Questions and answers on a minibinder for YajC

Target, the preprotein translocase subunit YajC from Blattabacterium cuenoti: MIRPQIKKQKIEKKFQENLKKGNHIVTNSGIHGRIIDITDHFCILETITGKIKLERNIISKELTQLRYNNNNIIDYDKENKK
Starting binder, an 84-residue minibinder: SSREEIRAVLKAGNGTLDRAEELVRSGRKREAIALLENAISAFSELIRRLESSGDESPDMQEVLRRPRIFSSLIRAMLDEIRSS

Predicted structure:
Amino acid sequence: MIRPQIKKQKIEKKFQENLKKGNHIVTNSGIHGRIIDITDHFCILETITGKIKLERNIISKELTQLRYNNNNIIDYDKENKK
Amino acid sequence: SSREEIRAVLKAGNGTLDRAEELVRSGRKREAIALLENAISAFSELIRRLESSGDESPDMQEVLRRPRIFSSLIRAMLDEIRSS
């Protein structure tokens, strides 16, 4: 139980550290966009309707990967290898 | 298998979202809406079939989680386009 939470936190941190201009992302509320500017605390997203300024921490790893990384689907029936 | 079916539907959904964005940028808003509506129907059908299996296990809930989340992403984009 504790080990899975620590691993999840490390994966989230790595995702956040790798965010950069040009990345396509999805927020926790489901807003889709491309990063056109990003700082330690916020980013500017280009969406289909315009530009919005958001807190960096509301960018969702799971939703972003689900939307933009089709090969990252977990196979529940076949077990993931480590 | 359920994994293969879900992967295929998610991949098709991603393609639909990509096309819908392109269509909106090209001023073809009605076509984007139609694609998103069709995708929502396809996801709803998949989810309904899996729910009808009668499997209430934690494994089935995990299998259903991503299709359910993705369906909400399609609906969010559809709502954004309709309100723009």

The site has two parts. One is a helical stretch of the target, from E62 to D77, and the other is a strand-and-loop patch around V26, G30 to H32 and T47 to T49. The binder is a bundle of three helices. Helix 1 and helix 3 face the target, while helix 2 makes no listed contact. In the starting model, binder N14, L17, D18 and E21 gather around target R67. Binder R66, I69 and F70 pack on target L66, binder L73 and M77 lie against H32, and binder E80 and I81 reach I48 and its neighbours.

Everything said here about structure or binding comes from computer prediction, not from measurement. Each mutant is built on the incumbent, the best design up to that point, and is compared with it.

1. Q: Binder L17, in helix 1, packs on target R67, and binder L73, in helix 3, packs on target H32 and L63. What happens to binding if we go with L17K/L73R?
A: It is predicted to get much weaker, and the incumbent stays. The model no longer places the binder with confidence, so there are no new contacts to read. Both mutations swap a greasy side chain for a positively charged one, and K17 would sit near the like charge of R67, which probably hurts. The two effects can't be separated.

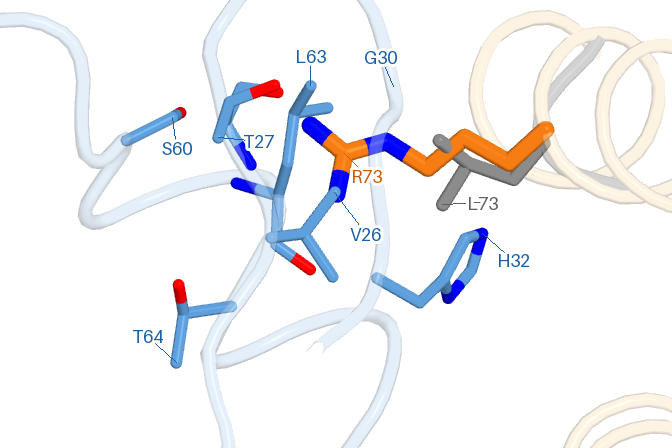
L73R laid onto the earlier design's pose, with the old side chain in gray, the new one in orange and target residues including H32 and L63 in blue. These views use one predicted model apiece and draw its polar contacts as dashes; some don't hold up in repeat predictions, and the text doesn't count them.

2. Q: In helix 3, binder R65 forms a salt bridge with target E62, A76 just grazes G30, and E80 hydrogen-bonds to T47 and T49 while packing on I48 and T49. Would you expect R65Y/A76E/E80P to destabilise the binder–target complex?
A: Yes, the complex is predicted to be strongly destabilised, and the incumbent stays. The binding pose is lost, so the new side chains can't be assigned contacts. Proline fits poorly within a helix, which makes E80P a natural suspect, but the mutant doesn't isolate it.

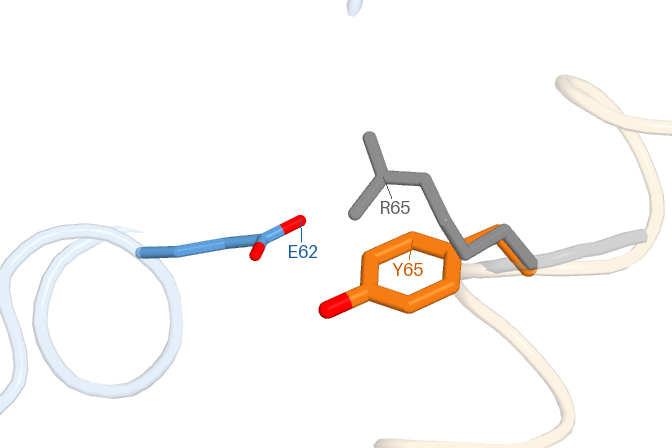
R65Y laid onto the earlier design's pose, with target E62 drawn.

3. Q: Binder E62, at the start of helix 3, only brushes target Y76, and binder R65 has its salt bridge with target E62. How's binding affected by E62K/R65N?
A: It isn't, really: the prediction is about the same, and the incumbent stays. Neither K62 nor N65 holds a steady contact with the target. The salt bridge from R65 therefore seems to add little here, unless one mutation is masking the cost of the other.

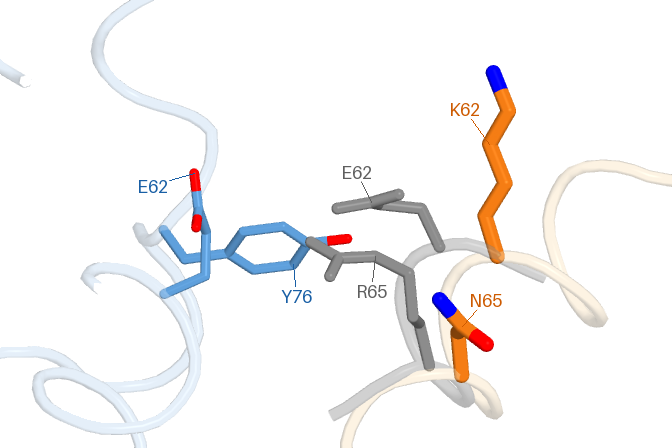
E62K and R65N, with target E62 and Y76 drawn.

4. Q: Binder V24, late in helix 1, lightly touches target I48, and binder R66, in helix 3, packs on target L66. Does V24A/R66S weaken the interaction between the binder and the target?
A: Yes, it is predicted to weaken it greatly, and the incumbent stays. No trustworthy pose remains. Both new side chains are smaller and would cover less of the target, though the old contacts look too modest to explain so large a drop.

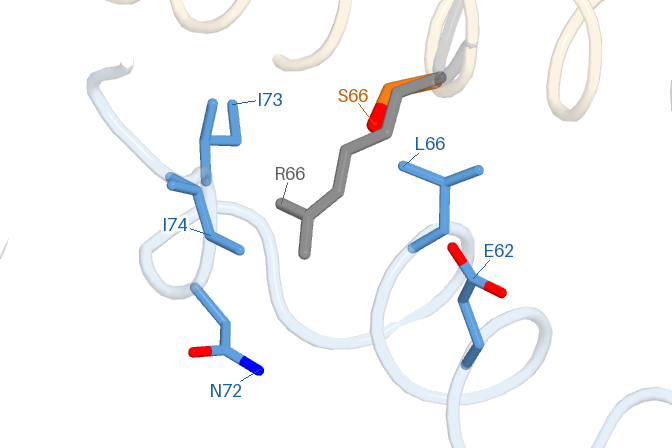
R66S laid onto the earlier design's pose, with target residues including L66 and N72 drawn.

5. Q: Binder E62 still brushes target Y76, and binder E80 still hydrogen-bonds to T47 and T49 and packs on I48 and T49. Would the E62M/E80Q variant bind the target better or worse than the incumbent?
A: Better, by prediction. This mutant becomes the incumbent, carrying M62 and Q80 forward. M62 lightly touches Y76 and N80. Q80 keeps its packing and its hydrogen bond to T49 but loses the one to T47. Glutamine can still hydrogen-bond without placing a charge beside greasy I48, which may help, but the gain belongs to the pair.

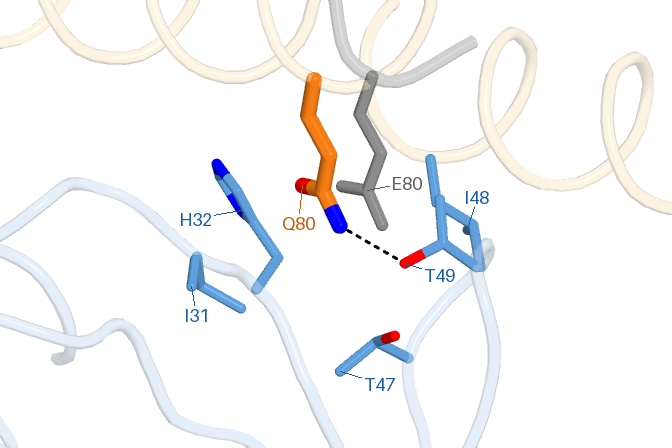
E80Q, with target residues including T47, I48 and T49 drawn.

6. Q: Binder K11, in helix 1, grazes target N70. In helix 3, I69 packs on L66, and L73 now makes only light contact with V26, H32 and L63. What happens to binding if we go with K11Q/I69R/L73H?
A: It is predicted to get much weaker, and the incumbent stays. The model loses confidence in how the two proteins meet. I69R and L73H put a charged and a polar side chain where greasy ones had met the target, a likely cost, though the three mutations came together.

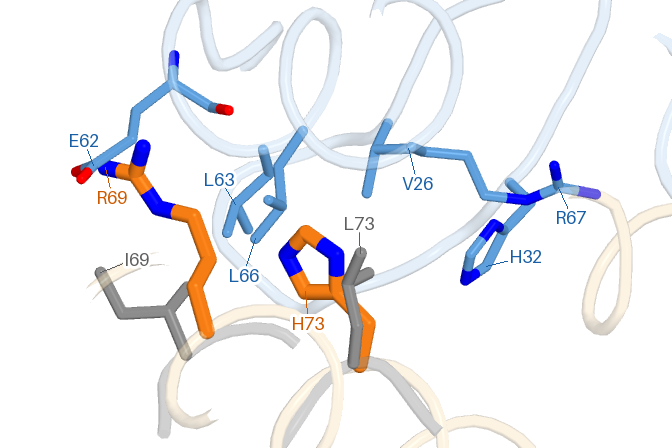
L73H and I69R laid onto the earlier design's pose, with target residues including H32, L63 and L66 drawn.

7. Q: Binder Q80 packs on target I48 and T49 and hydrogen-bonds to T49, while nearby S83 has no steady contact. Would you expect Q80L/S83A to destabilise the binder–target complex?
A: Yes, the complex is predicted to be destabilised, and the incumbent stays. L80 keeps the packing on I48 and T49 but can't make the hydrogen bond, and A83 still touches nothing steadily. The lost hydrogen bond is the likeliest reason.

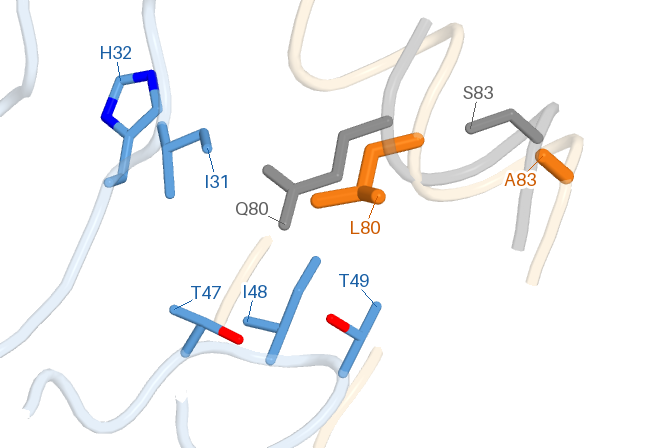
Q80L and S83A, with target residues including I48 and T49 drawn.

8. Q: Binder N14, in helix 1, hydrogen-bonds to the backbone of target L66 and R67 and also to R67 and N70, and it packs on R67. M62 brushes Y76 and N80, and R66 packs on L66 and N72 and hydrogen-bonds to the backbone of N72. How's binding affected by N14E/M62Q/R66V?
A: Negatively, and by a wide margin in the prediction, so the incumbent stays. No reliable pose is left to examine. Glutamate is longer than asparagine and charged, so it may not reproduce N14's hydrogen bonds, but R66V gives up a hydrogen bond too, and the blame can't be divided.

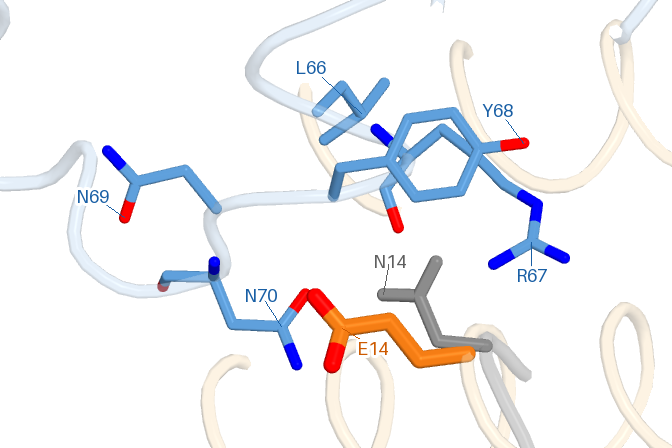
N14E laid onto the earlier design's pose, with target residues including L66, R67 and N70 drawn.

9. Q: Binder R25, near the end of helix 1, grazes target I48. R66 has its packing on L66 and N72 and its hydrogen bond to the backbone of N72, and Q80 its packing on I48 and T49 and its hydrogen bond to T49. Does R25K/R66L/Q80Y weaken the interaction between the binder and the target?
A: Yes, the predicted interaction is far weaker, and the incumbent stays. The complex can't be modelled with confidence. Tyrosine is much bulkier than glutamine and may not fit at position 80, though R66L, which can't hydrogen-bond, could matter as well.

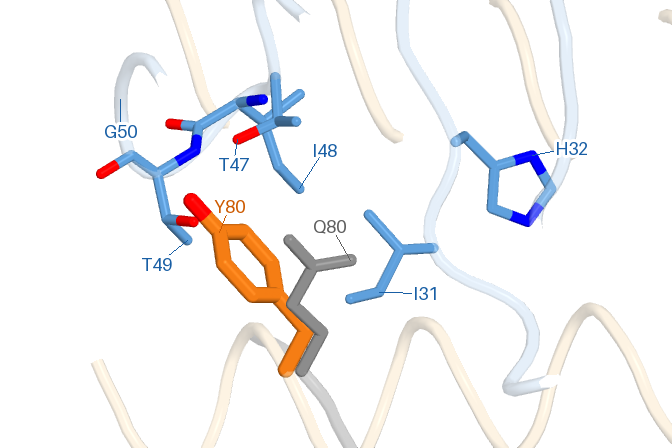
Q80Y laid onto the earlier design's pose, with target residues including T47, I48 and T49 drawn.

10. Q: Binder R3, at the start of helix 1, packs on target Y76. In helix 3, D59 has no steady contact and M77 packs on H32. Would the R3L/D59E/M77W variant bind the target better or worse than the incumbent?
A: Much worse, by prediction, and the incumbent stays. Its pose is too uncertain to yield contacts. Tryptophan is far larger than methionine and may crowd the surface near H32, but the loss of R3's charge is not ruled out.

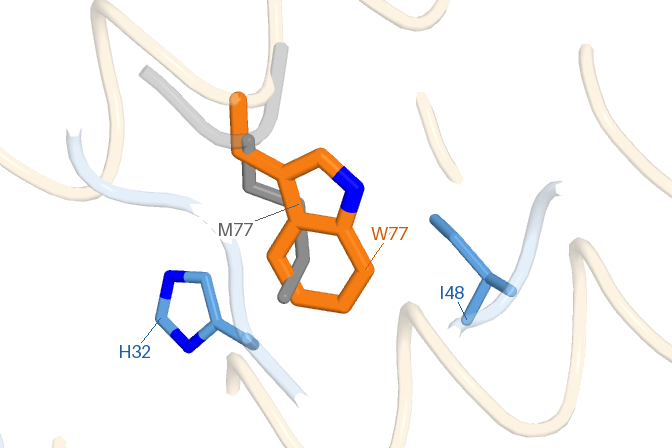
M77W laid onto the earlier design's pose, with target H32 and I48 drawn.

11. Q: Binder S2 and V9, both in helix 1, have no steady target contact, while A76, in helix 3, packs on target G30. What happens to binding if we go with S2A/V9I/A76V?
A: It is predicted to improve. The mutant becomes the incumbent, with A2, I9 and V76 carried forward. V76 packs on both G30 and I31, and L73 gains packing on G30. A larger greasy side chain at 76 probably covers more of the strand. A2 and I9 still touch nothing steadily, though a share in the gain can't be excluded.

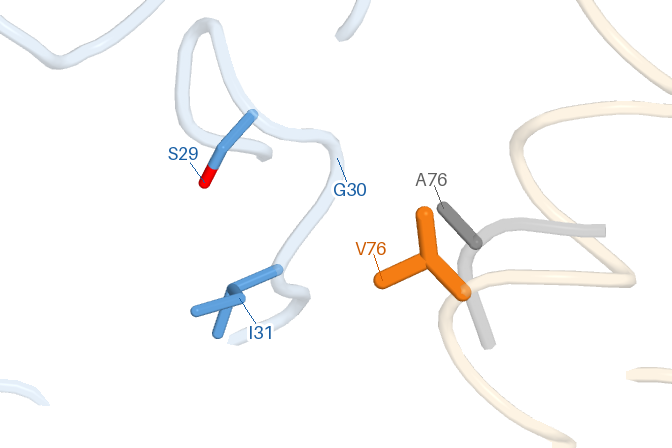
A76V, with target S29, G30 and I31 drawn.

12. Q: Binder R19, in helix 1, and I33 and S53, in helix 2, all lack steady contact with the target. Would you expect R19E/I33M/S53T to destabilise the binder–target complex?
A: No, the complex is predicted to be stabilised. This mutant is the new incumbent, and E19, M33 and T53 stay in. None of them gains a target contact, and N14 even loses its packing on R67. The contacts don't explain the improvement.

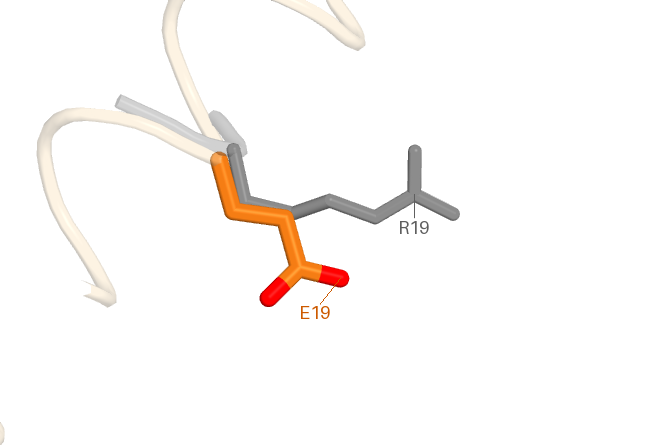
R19E, with no target residue close enough to be drawn.

13. Q: Binder L10, in helix 1, and A39, in helix 2, have no steady target contact. How's binding affected by L10V/A39G?
A: Positively, by prediction. The mutant takes over as incumbent, with V10 and G39 kept. V10 now packs on target L66, and N14 gains a hydrogen bond to the backbone of L66 and packing on R67, while R66 loses its packing on L66. The smaller valine may let helix 1 sit better here, but A39G came with it and its share is unknown.

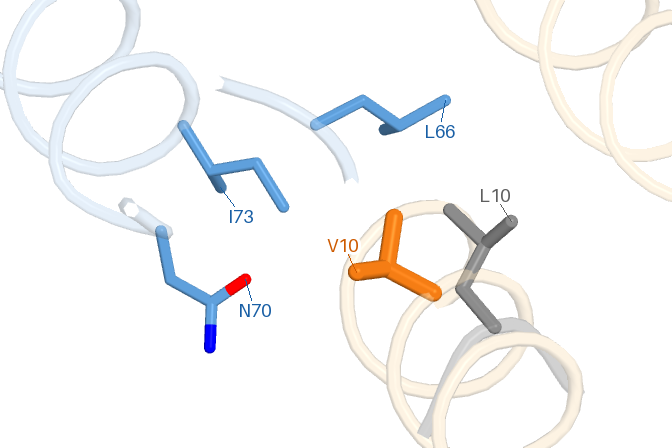
L10V, the old binder laid onto the new pose, with target L66, N70 and I73 drawn.

14. Q: Binder E22, in helix 1, has no steady contact. In helix 3, R66 now only brushes target L66, and I81 packs on I48. Does E22R/R66H/I81L weaken the interaction between the binder and the target?
A: No, the predicted interaction is essentially unaffected, and the incumbent stays. H66 packs on L66, L81 keeps I48, and R22 touches nothing steadily. L17 gains H32 and M77 gains I48, but N14 loses its hydrogen bond to R67, and Q80 loses both its hydrogen bond to T47 and its packing on I48. Gains and losses may simply offset.

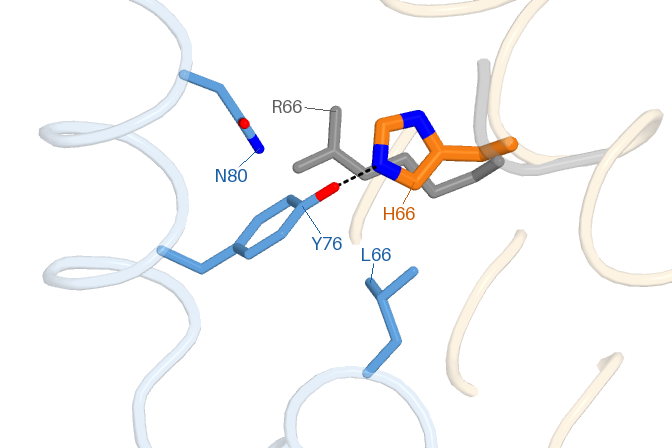
R66H, with target L66, Y76 and N80 drawn.

15. Q: Binder D59 brushes target Y76, and binder M62 packs on it. Would the D59E/M62L variant bind the target better or worse than the incumbent?
A: Neither; the prediction is about the same, and the incumbent stays. E59 still brushes Y76, and L62 packs on Y76 and E79. M77 gains packing on I48 as Q80 loses it. Both swaps keep the character of the side chain, one acidic and one greasy, which fits the small effect.

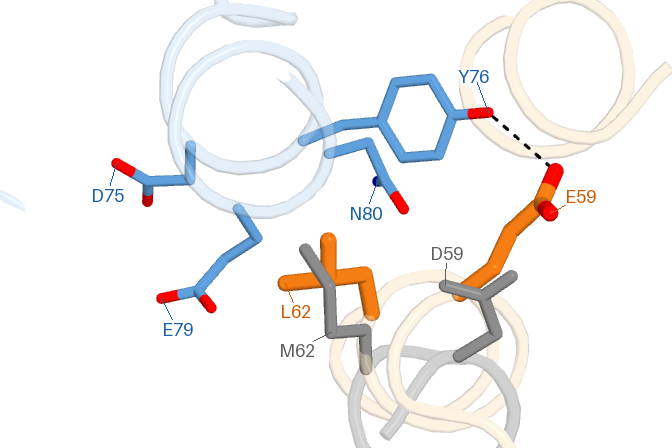
M62L and D59E, with target residues including Y76 and E79 drawn.

16. Q: Binder R3 now forms a salt bridge with target D77, and binder L17 packs on R67. What happens to binding if we go with R3N/L17W?
A: It is predicted to get much weaker, and the incumbent stays. N3 packs on I74, and W17 packs on H32 and R67. R66 gains L66, M77 gains I48 and Q80 gains I31, yet N14 loses its hydrogen bonds to R67 and to the backbone of L66 and R67. Bulky tryptophan may disturb N14's place, though the lost salt bridge could also contribute.

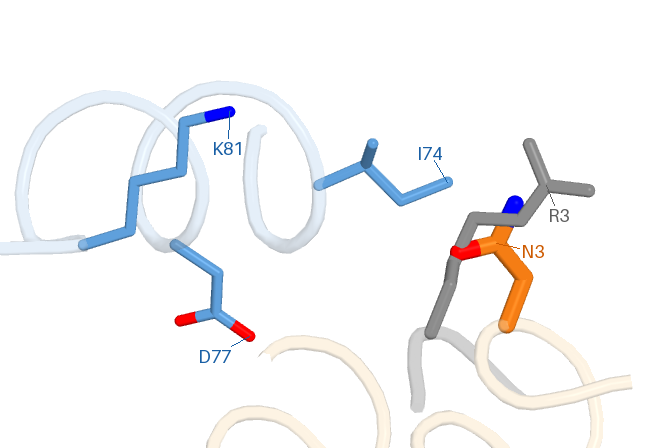
R3N, with target I74, D77 and K81 drawn.

17. Q: Binder L35 and E45, in helix 2, have no steady target contact, while I81, in helix 3, packs on target I48. Would you expect L35A/E45D/I81L to destabilise the binder–target complex?
A: No, predicted stability stays about the same, and so does the incumbent. L81 still packs on I48, and A35 and D45 touch nothing steadily. L17 gains H32 and M77 gains I48, while Q80 loses I48. Leucine and isoleucine are alike in size and greasiness, so one plausibly stands in for the other.

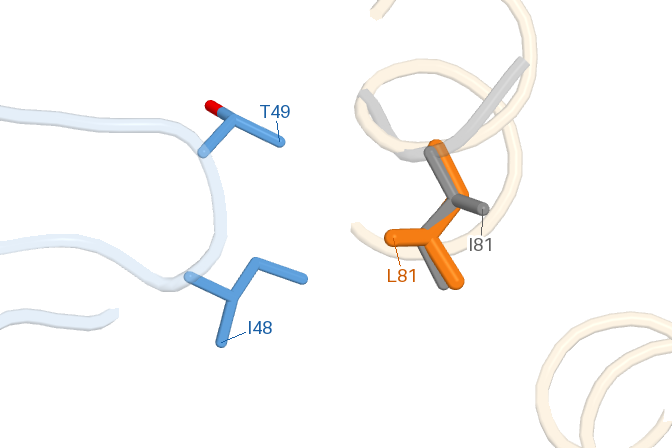
I81L, with target I48 and T49 drawn.

18. Q: Binder L17 packs on target R67, F70 on L66 and I81 on I48. How's binding affected by L17F/F70W/I81E?
A: Negatively, with a large predicted loss, and the incumbent stays. The model can't settle on a pose. I81E sets a charge against greasy I48, a likely penalty, but the two enlarged aromatic side chains may matter just as much.

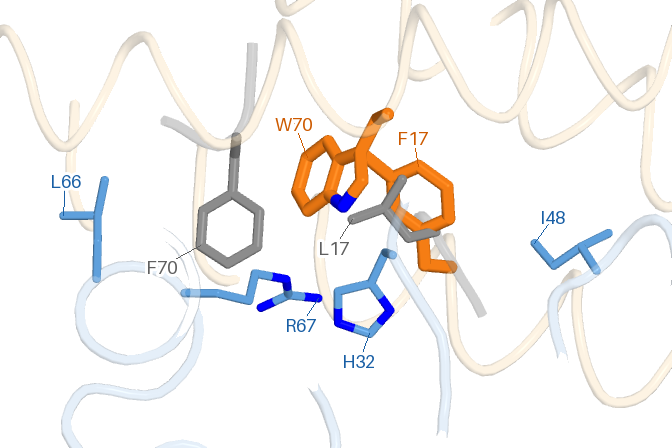
L17F and F70W, with target H32, I48, L66 and R67 drawn.

The last incumbent, from L10V/A39G, is the overall best, and it is predicted to bind far better than the start. It differs by S2A, V9I, L10V, R19E, I33M, A39G, S53T, E62M, A76V and E80Q.

Final design: SAREEIRAIVKAGNGTLDEAEELVRSGRKREAMALLENGISAFSELIRRLESTGDESPDMQMVLRRPRIFSSLIRVMLDQIRSS

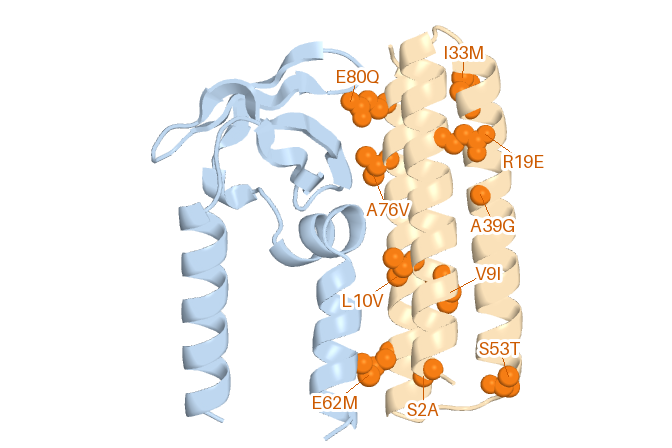
The whole final complex, target pale blue and binder pale orange, with side chains that differ from the start shown as orange spheres.

What does this target want from a binder? The predictions favor two helices that share the work. On helix 1, a compact greasy residue suits position 17 beside R67: lysine, tryptophan and phenylalanine there all came in mutants that fared far worse, though never alone. N14 supplies hydrogen bonds around L66 and R67 and is best kept, while D18 and E21 offer negative charge to R67 but were never varied. Valine at 10 is favored, with A39G sharing the credit.

On helix 3, keep greasy side chains at 69, 70 and 73, facing L66, G30 and H32, and avoid charged or polar ones at 69 and 73. Valine at 76 suits G30 and I31. Position 80 wants a side chain that can both pack and hydrogen-bond near T47 to T49, and glutamine does this; leucine, tyrosine and proline all sat in losing mutants. Position 81 accepts isoleucine or leucine against I48, while a charge there is a risk. At 62, methionine or leucine both suit Y76.

Position 66 is less clear: histidine was tolerated, but serine, valine and leucine appeared only in mutants that fared far worse. The salt bridge from R65 looks dispensable, with the doubt that its loss was tested alongside E62K. Finally, some predicted gains came with residues that never touch the target, so contacts alone don't tell the whole story.